Researcher: The binder covers a mostly helical, lysine-rich surface on a STAS domain-containing protein from Desulfoluna.

The target sequence is MDSRLSGIAEKYRKNHLDGLGEEEILQDIFNLLEEVDEREKEISWAKRRIKELEREKKGESKVGRTRTAMWAIRGFTAENRLYVKMAGEFDYKGAKQFSNHILTVLDSLRSECDVIVDISRIRENGDKKNAFHIRKVACTLAQMNVSRVIRIAEGMPRGVKEMVDGIFEEVGLTIFDVSTLNDASDLLKKEKHHLRI

The starting antibody Fv is VH: QVQLVQSGAEVKKPGASVKVSCKVSGYSINRYIIHWVRQAPGKGLEWMGGFGFWMPGPIYAQKFQGRVTMTEDTSTDTAYMELSSLRSEDTAVYYCATLDYYDDDDDDTAPWGQGTLVTVSS VL: QSVVTQPPSVSAAPGQKVTISCSGSSSDVGYLVFSWYQQLPGTAPKLLIYDDDDRPSGIPDRFSGSKSGTSATLGITGLQTGDEADYYCGTEDIGRGKAVFGGGTKLTVL

Co-folded model of the target and the binder:
């Protein structure tokens, strides 16, 4: 930051008080007070900015769990984005509840939203009954003219991937696979300027 | 609170058609398969078919294939069942229903409509 | 086409227990879920049991469901005269969106 504070600290570190005039000491005190005030203004601004960003990021959220699975869903109305994180093994009851939670959060978003889904922690699940709920979500996204579906799916089981990809292809949606959330963020910046006019 | 509200009773002649409506309130109709079930006087429940917006198309019971059409209007959250070539044995109460529990924090039901009496007589 | 069979009637005294069976004939029991409905005279049916053994809110725990193989059972304990009704089992083929009802069972509380 400003090196002025360092210079004042060096002066007083060596115990030069006997050699300092009253006016010089008072000026140093005022300079230190001014520096503290500037830092307090920066902290106050940062706190205010954080609250504004939290308000702009405000949205609907749903969390849920079963004995074998868990999920978190968050919609951001300002960015028109859906974030989904899923882990574990979904049975029919879990898939049903999860799909209803997604649809509830999507009600708070507009057409042409972005969807970011992290399924990197999903365990193998060959339950064909889950296709029913996946199709329900895919059709809803297609009706909303979803802008992008970005999937974080490092290590996803091949059977699950083929089922999901097949369903999304049937409704005319393309899934963009990435390895990390940072990769998803980069894709969102790049593709937004190229895909829509 | 999800509710299903059906259109009023109808009297039809043999050979005519009837179209029964089922309005979904509380949530979007897109969340559900809407099933149609009828019950003739003194008889049991008979499934006619079901349709959800996200399905490739309606699934009809074989007995009604070719005579029944199930549609939805998502802008009004309304399902329709149309039965053509009516006969006297089609006299029944016609219900719409979700037939399954659809879990939401505040909506823990599997609603049926109130029923629509269709009477087919000459 | 799937067929679901129920006894036409059962009876028991107030306070007793009764069971109502439902036998499915589908070749793939792993894709069927069973549900149970109560229909009081002059009313629409009401869901009692879904997903084989779960109860909706507001259904007392004296109503229970179970599944064994291709069969399902509705159990009612502590019978009350208000339980006198027709009871239907239904099956849903989750993979096909198809449903089937049994013929119904008339419960008489003597």
């Amino acid at each position: 930051m400003d090196s002025r504070l360092s210079g004042i600290a060096e002066k007083y570190r060596k115990n030069h008080l006997d050699g300092l005039g009253e006016e010089e000491i008072l000026q140093d005190i005022f300079n230190l007070l001014e520096e503290v005030d500037e830092r307090e203004k920066e902290i106050s601004w940062a706190k205010r900015r954080i609250k504004e960003l939290e308000r702009e990021k405000k949205g609907e959220s749903k969390v849920g769990r079963t004995r074998t699975a868990m999920w978190a869903i968050r919609g951001f109305t300002a960015e028109n984005r859906l974030y989904v994180k899923m882990a574990g093994e979904f049975d029919y009851k879990g898939a049903k509840q999860f799909s209803n939670h997604i649809l509830t959060v999507l009600d708070s978003l507009r057409s042409e939203c972005d969807v970011i889904v992290d399924i990197s922690r999903i365990r193998e699940n060959g339950d064909k009954k889950n296709a029913f709920h996946i199709r329900k979500v895919a059709c809803t996204l297609a009706q909303m003219n979803v802008s992008r579906v970005i999937r974080i799916a490092e290590g996803m089981p091949r059977g699950v991937k083929e089922m999901v990809d097949g369903i999304f292809e049937e409704v005319g949606l393309t899934i963009f696979d990435v390895s990390t959330l940072n990769d998803a963020s980069d894709l969102l910046k790049k593709e937004k300027h190229h895909l829509r006019i | 609170q999800v509710q299903l509200v059906q259109s009023g009773a109808e009297v039809k002649k043999p050979g005519a058609s009837v179209k029964v409506s089922c309005k979904v309130s509380g949530y979007s109709i897109n969340r559900y398969i809407i099933h149609w079930v009828r019950q003739a006087p003194g008889k049991g429940l008979e499934w006619m078919g079901g349709f959800g917006f996200w399905m490739p198309g309606p699934i009809y019971a074989q007995k009604f294939q070719g005579r029944v059409t199930m549609t939805e209007d998502t802008s009004t959250d309304t399902a329709y069942m149309e039965l053509s070539s009516l006969r006297s044995e089609d006299t029944a109460v016609y219900y719409c229903a979700t037939l399954d529990y659809y879990d939401d924090d505040d909506d823990d039901t599997a609603p049926w409509g109130q029923g629509t009496l269709v009477t087919v007589s000459s | 086409q799937s067929v679901v069979t129920q006894p036409p009637s059962v009876s028991a005294a107030p306070g007793q227990k009764v069971t109502i069976s439902c036998s499915g004939s589908s070749s793939d029991v792993g894709y069927l879920v069973f549900s149970w409905y109560q229909q009081l005279p002059g009313t629409a049916p009401k869901l009692l049991i879904y997903d084989d053994d779960d109860r909706p809110s507001g259904i007392p725990d004296r109503f229970s469901g179970s599944k064994s193989g291709t069969s399902a059972t509705l159990g009612i304990t502590g019978l009350q005269t208000g339980d006198e009704a027709d009871y239907y089992c239904g099956t849903e083929d989750i993979g096909r969106g198809k449903a089937v009802f049994g013929g119904g069972t008339k419960l008489t509380v003597l």

Modeller: All structures and changes in binding here are predictions, not measurements. H: and L: mark the antibody's heavy and light chains, and target residues have no prefix. Numbering runs sequentially along each chain rather than following an antibody scheme.

Researcher: What does H:Y101L+H:D103M do? In CDR-H3, H:Y101 has a backbone hydrogen bond with K96, and H:D103 grazes Q97.

Modeller: It is predicted to bind worse. No reliable binding geometry emerges, so neither mutation can be singled out.

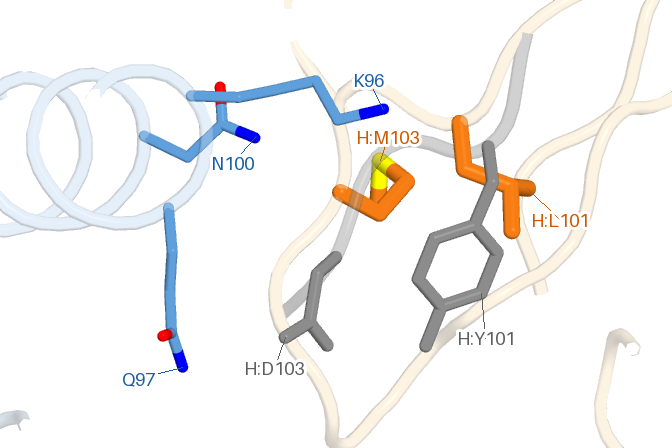
H:Y101L+H:D103M is overlaid on the parent's pose near K96, Q97 and N100, with old side chains gray, new ones orange and target residues blue. These views use one predicted model apiece and draw its polar contacts as dashes; the text follows the consensus of the predictions, so the two can differ.

Researcher: And H:R31E? This CDR-H1 arginine lies against L103 and T104, hydrogen-bonds to T104, forms a salt bridge with D107 and has a backbone hydrogen bond with K136.

Modeller: It is expected to reduce affinity sharply. Its placement is uncertain, but glutamate would plausibly repel D107.

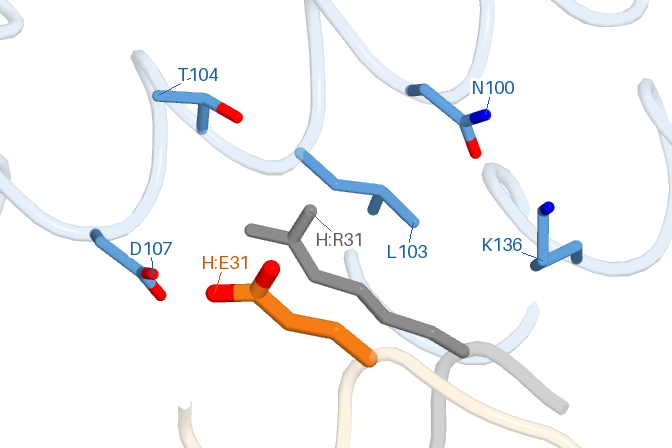
H:R31E is shown with L103, T104, D107 and K136.

Researcher: What about neutral H:R31N, replacing those same contacts?

Modeller: This candidate is far inferior by the score, again without a dependable pose. Avoiding repulsion seems insufficient, and arginine's reach and positive charge probably matter.

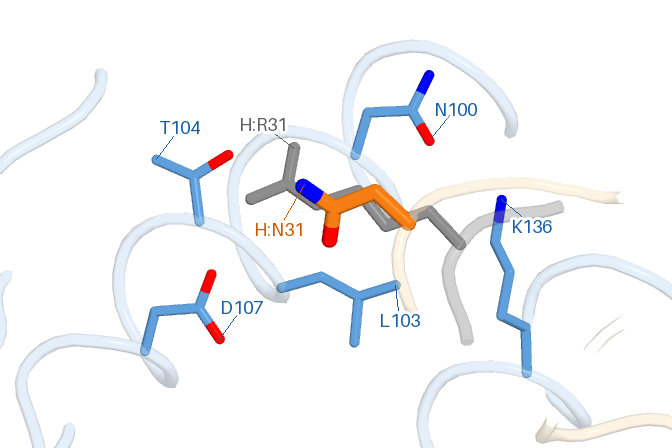
H:R31N is shown with L103, T104, D107 and K136.

Researcher: How does H:P56F+L:D51N fare? The CDR-H2 proline has no consistent contact, while L:D51 in CDR-L2 rests on K93 and pairs with K96's charge.

Modeller: It underperforms badly in silico and cannot be placed with confidence. Losing the salt bridge may contribute, as may altering the proline's loop.

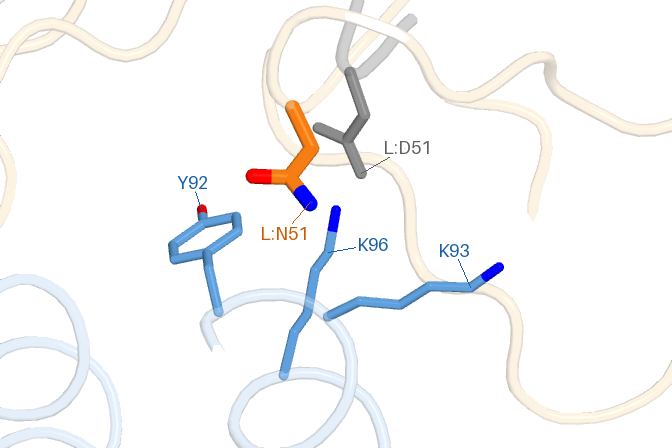
L:D51N is shown with Y92, K93 and K96.

Researcher: What about L:G30D+L:G97F? L:G30 in CDR-L1 has a backbone hydrogen bond with K129, and L:G97 in CDR-L3 has no lasting contact.

Modeller: It is predicted to bind much more tightly and becomes the parent sequence. L:D30 keeps the backbone bond and adds a salt bridge with K128, while L:F97 meets F132. Nearby, L:I94 also reaches F132, and L:V33 replaces L:Y31 against K129. Charge pairing and aromatic packing could both help, but their shares are unknown.

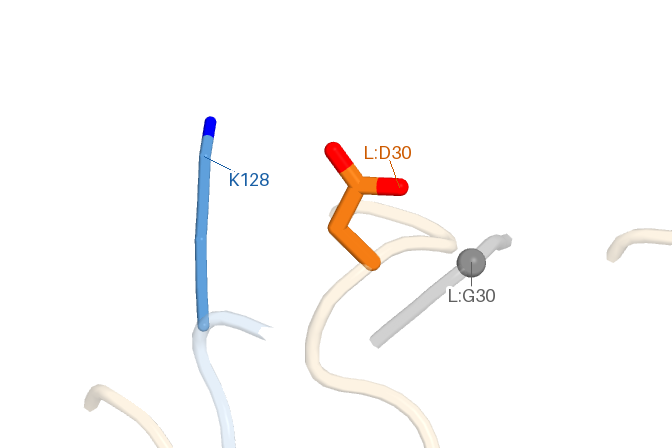
L:G30D is shown with K128.

Researcher: And H:W54T+H:D104N? The CDR-H2 tryptophan covers K136 and C139, and the CDR-H3 aspartate forms a salt bridge with K62.

Modeller: The pair is expected to reduce affinity greatly. Threonine retains only K136, and asparagine lets go of K62. Lost nonpolar coverage and lost charge pairing are both plausible causes.

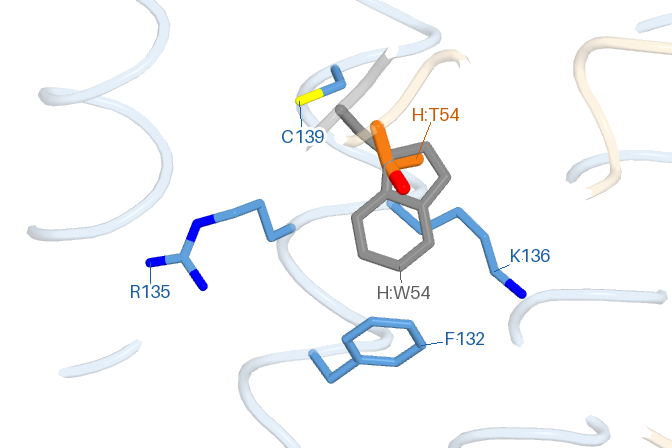
H:W54T is shown with F132, R135, K136 and C139.

Researcher: What follows from H:R31V+L:Y31W? H:R31 now engages L103, T104 and D107, and L:Y31 in CDR-L1 leans on K128.

Modeller: It is predicted to bind far worse. Tryptophan spans K128 and K129, while valine touches T104 and D107 without bonding to either. The heavy chain also loses contacts with F132, C139 and K96, suggesting that the extra packing does not compensate.

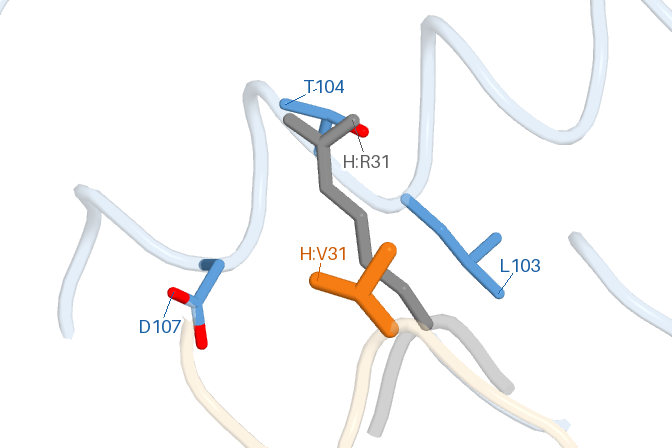
H:R31V is shown with L103, T104 and D107, with the parent overlaid on the new pose.

Researcher: And H:R31I+L:V33T, replacing that arginine and the CDR-L1 valine against K129?

Modeller: It is inferior by the score. Isoleucine sits against L103 and T104, and threonine only brushes K129. H:S28 gains a hydrogen bond to D107, probably a poor substitute for the salt bridge, and heavy-chain packing on F132 and C139 recedes.

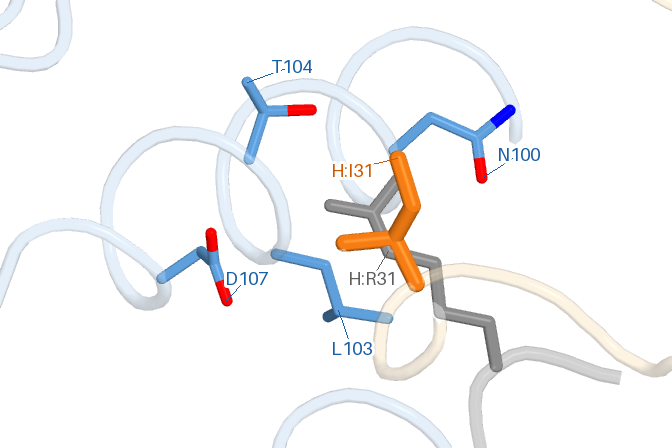
H:R31I is shown with N100, L103, T104 and D107.

Researcher: What about H:I33T+L:Y50Q? H:I33 in CDR-H1 contacts F132, and the framework residue L:Y50 skims K96.

Modeller: It underperforms in silico. Glutamine hydrogen-bonds to K96, but H:Y101 loses its bond there, and threonine leaves F132. One hydrogen bond seems merely traded for another while hydrophobic contact is lost.

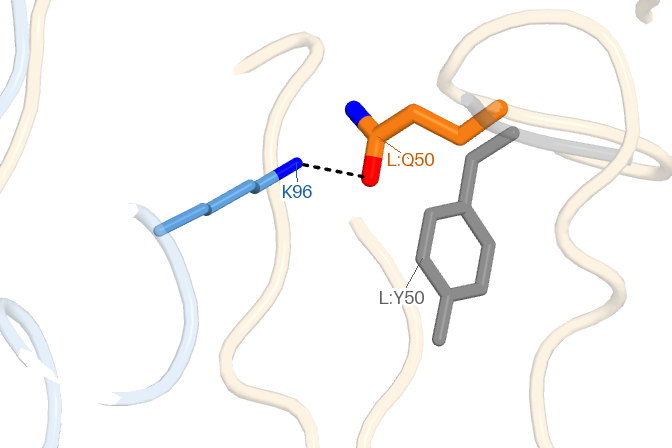
L:Y50Q is shown with K96.

Researcher: How about H:R31I+L:D54Q? Besides the arginine bridging to D107, it replaces a CDR-L2 aspartate that touches K93 and pairs with its charge.

Modeller: It is predicted to bind more weakly. Isoleucine keeps only L103, glutamine hardly reaches K93, and heavy-chain contacts with F132, C139 and K96 disappear. Removing two salt bridges is a likely cause.

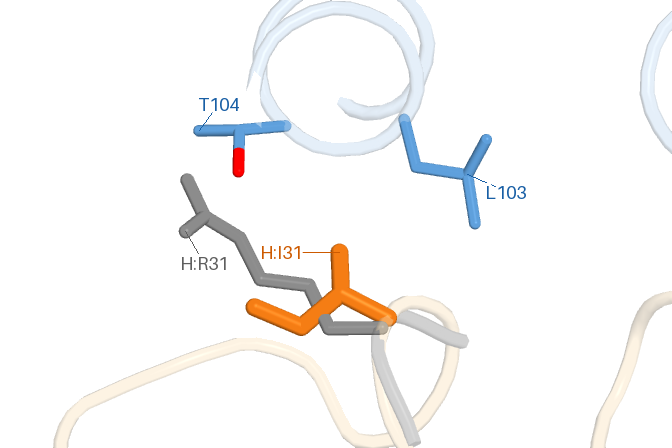
H:R31I is shown with L103 and T104, with the parent overlaid on the new pose.

Researcher: And L:D51Q alone? The aspartate has packing and a backbone hydrogen bond with K93, plus its salt bridge with K96.

Modeller: It is expected to reduce affinity steeply and yields no trustworthy pose. This isolates the position's importance: a short, negative side chain apparently suits these lysines better than a neutral amide.

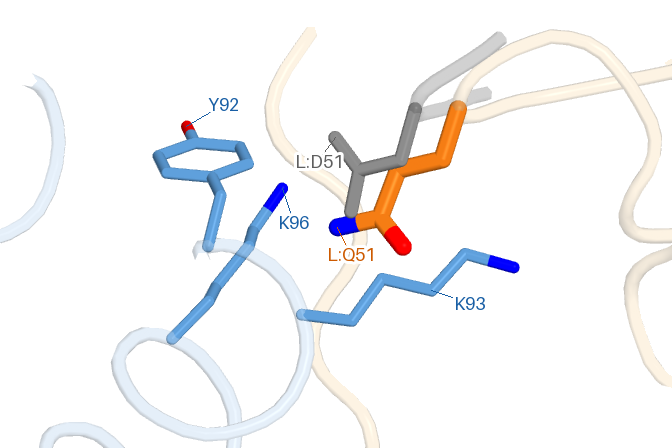
L:D51Q is shown with Y92, K93 and K96.

Researcher: What does L:Y31D+L:I94Q do? The tyrosine rests on K128, and the CDR-L3 isoleucine on K129 and F132.

Modeller: It is far inferior by the score. The pose is unresolved, but two polar replacements may strip useful packing from F132 and the lysines' hydrocarbon stems.

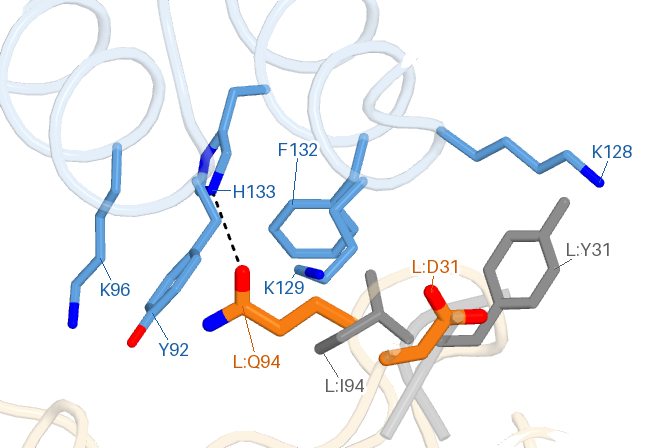
L:Y31D+L:I94Q is shown with Y92, K128, K129 and F132.

Researcher: And H:D105H+L:D51F? H:D105 in CDR-H3 just reaches K62, while L:D51 holds K93 and K96.

Modeller: It is predicted to bind much worse, with no convincing placement. That fits a need for aspartate at L:51, although the histidine's effect cannot be separated.

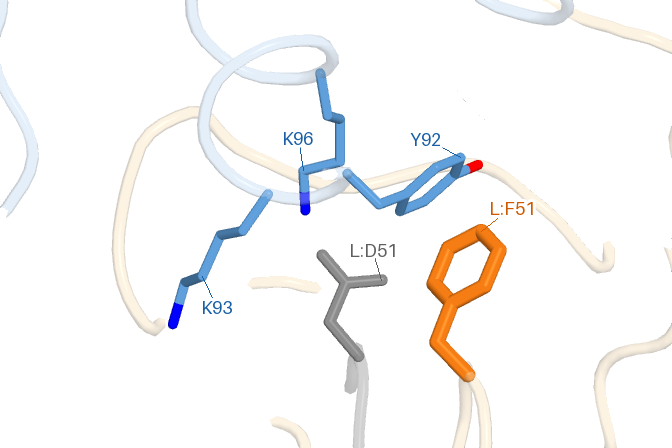
L:D51F is shown with Y92, K93 and K96.

Researcher: What about H:R31Y+H:F53Y? The arginine engages L103, T104 and D107, and H:F53 in CDR-H2 lies on C139 and Q143.

Modeller: It underperforms heavily in silico. H:Y31 touches the same three residues but loses the hydrogen bond and salt bridge. H:Y53 exchanges its packing for a backbone hydrogen bond with Q143. Either loss could be responsible.

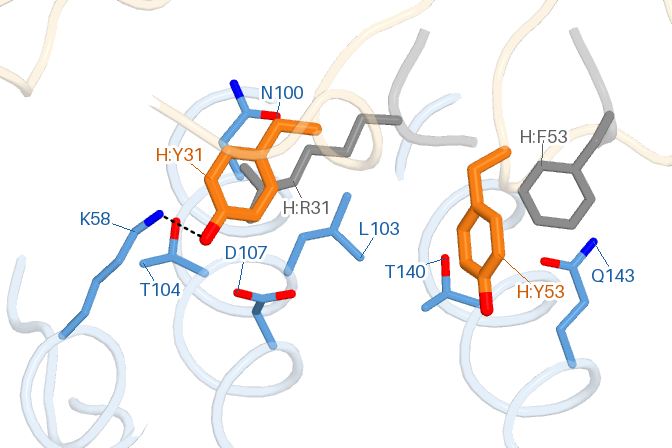
H:R31Y+H:F53Y is shown with L103, T104, D107, T140 and Q143.

Researcher: And L:I94L, at the isoleucine against K129 and F132?

Modeller: It is superior by the score and becomes the parent sequence. Leucine retains both contacts and adds Y92. Its different branching probably fits this patch better while keeping it hydrophobic.

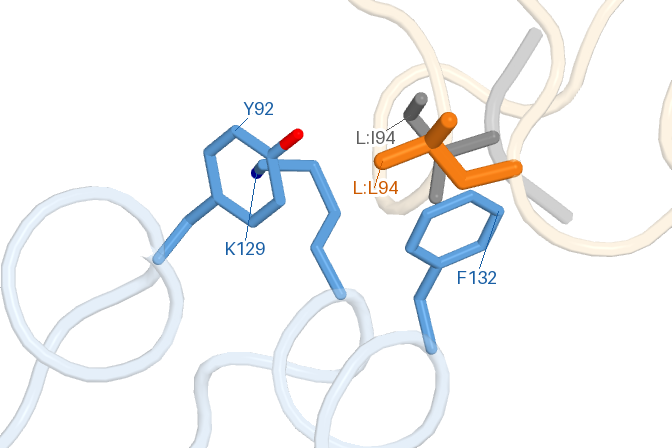
L:I94L is shown with Y92, K129 and F132.

Researcher: What about H:M55I+H:D107F, in CDR-H2 and CDR-H3? Neither original residue touches the target consistently.

Modeller: It is expected to enhance affinity, so both mutations enter the parent sequence. H:I55 only grazes R135, and H:F107 finds no stable partner. Elsewhere, H:Y27 hydrogen-bonds to the target's D107, and H:R31 bonds to the backbone of N100 while nearing the similarly charged K136. Direct contacts do not explain the gain, which may come from loop rearrangement.

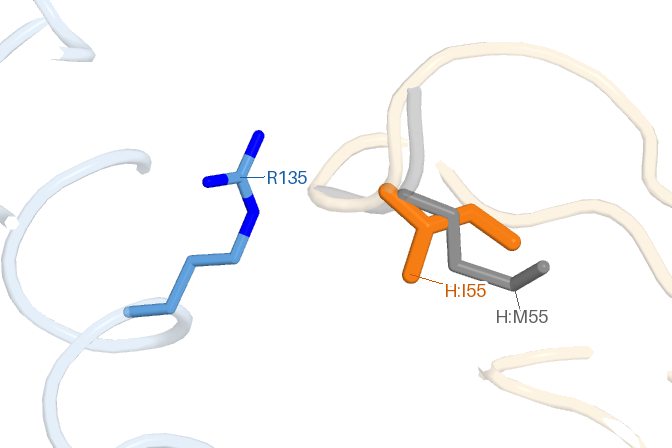
H:M55I is shown with R135.

Researcher: And H:N30R+L:V33I? H:N30 in CDR-H1 now just brushes Q143, and L:V33 sits against K129.

Modeller: Predicted binding is essentially unchanged, and the parent sequence stays. Arginine also only brushes Q143. Isoleucine adds Y92 while H:F53 loses C139, so the changes may cancel.

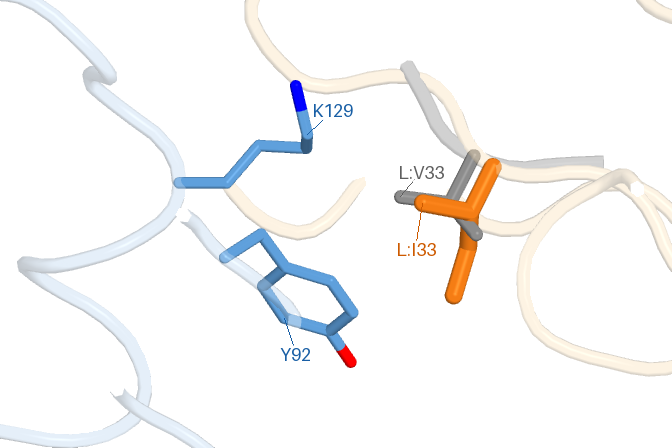
L:V33I is shown with Y92 and K129.

Researcher: Which design comes out best overall?

Modeller: The one carrying H:M55I+H:D107F+L:G30D+L:I94L+L:G97F. It is predicted to bind far better than the start, with a confidently modelled interface.

Its sequence is VH: QVQLVQSGAEVKKPGASVKVSCKVSGYSINRYIIHWVRQAPGKGLEWMGGFGFWIPGPIYAQKFQGRVTMTEDTSTDTAYMELSSLRSEDTAVYYCATLDYYDDDDFDTAPWGQGTLVTVSS VL: QSVVTQPPSVSAAPGQKVTISCSGSSSDVDYLVFSWYQQLPGTAPKLLIYDDDDRPSGIPDRFSGSKSGTSATLGITGLQTGDEADYYCGTEDLGRFKAVFGGGTKLTVL

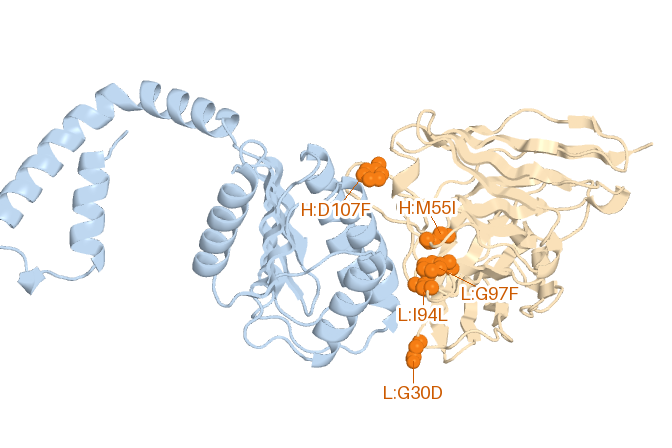
The whole complex shows the target in pale blue, the binder in pale orange and side chains that differ from the start as orange spheres.

Researcher: What does this target want from a binder?

Modeller: The predictions favor matched charges around hydrophobic packing. The clearest evidence is for arginine at H:31, facing the target's D107, and aspartate at L:51, facing K96. Aspartates also meet K96 from H:100, K93 from L:53 and L:54, K128 from L:30 and K62 from H:104, though none is tested alone.

The patch formed by Y92, K129 and F132 favors leucine at L:94. H:I33, H:W54 and L:F97 add nonpolar cover to F132, and the rings of H:F53 and H:W54 shield C139. Support for these comes from contacts and combined mutations, so it is less certain.

The predictions argue against neutralizing the salt bridges, reversing the charge at H:31 or putting small or polar side chains in place of the hydrophobic ones. Added bulk or an extra hydrogen bond does not appear to make up for those losses.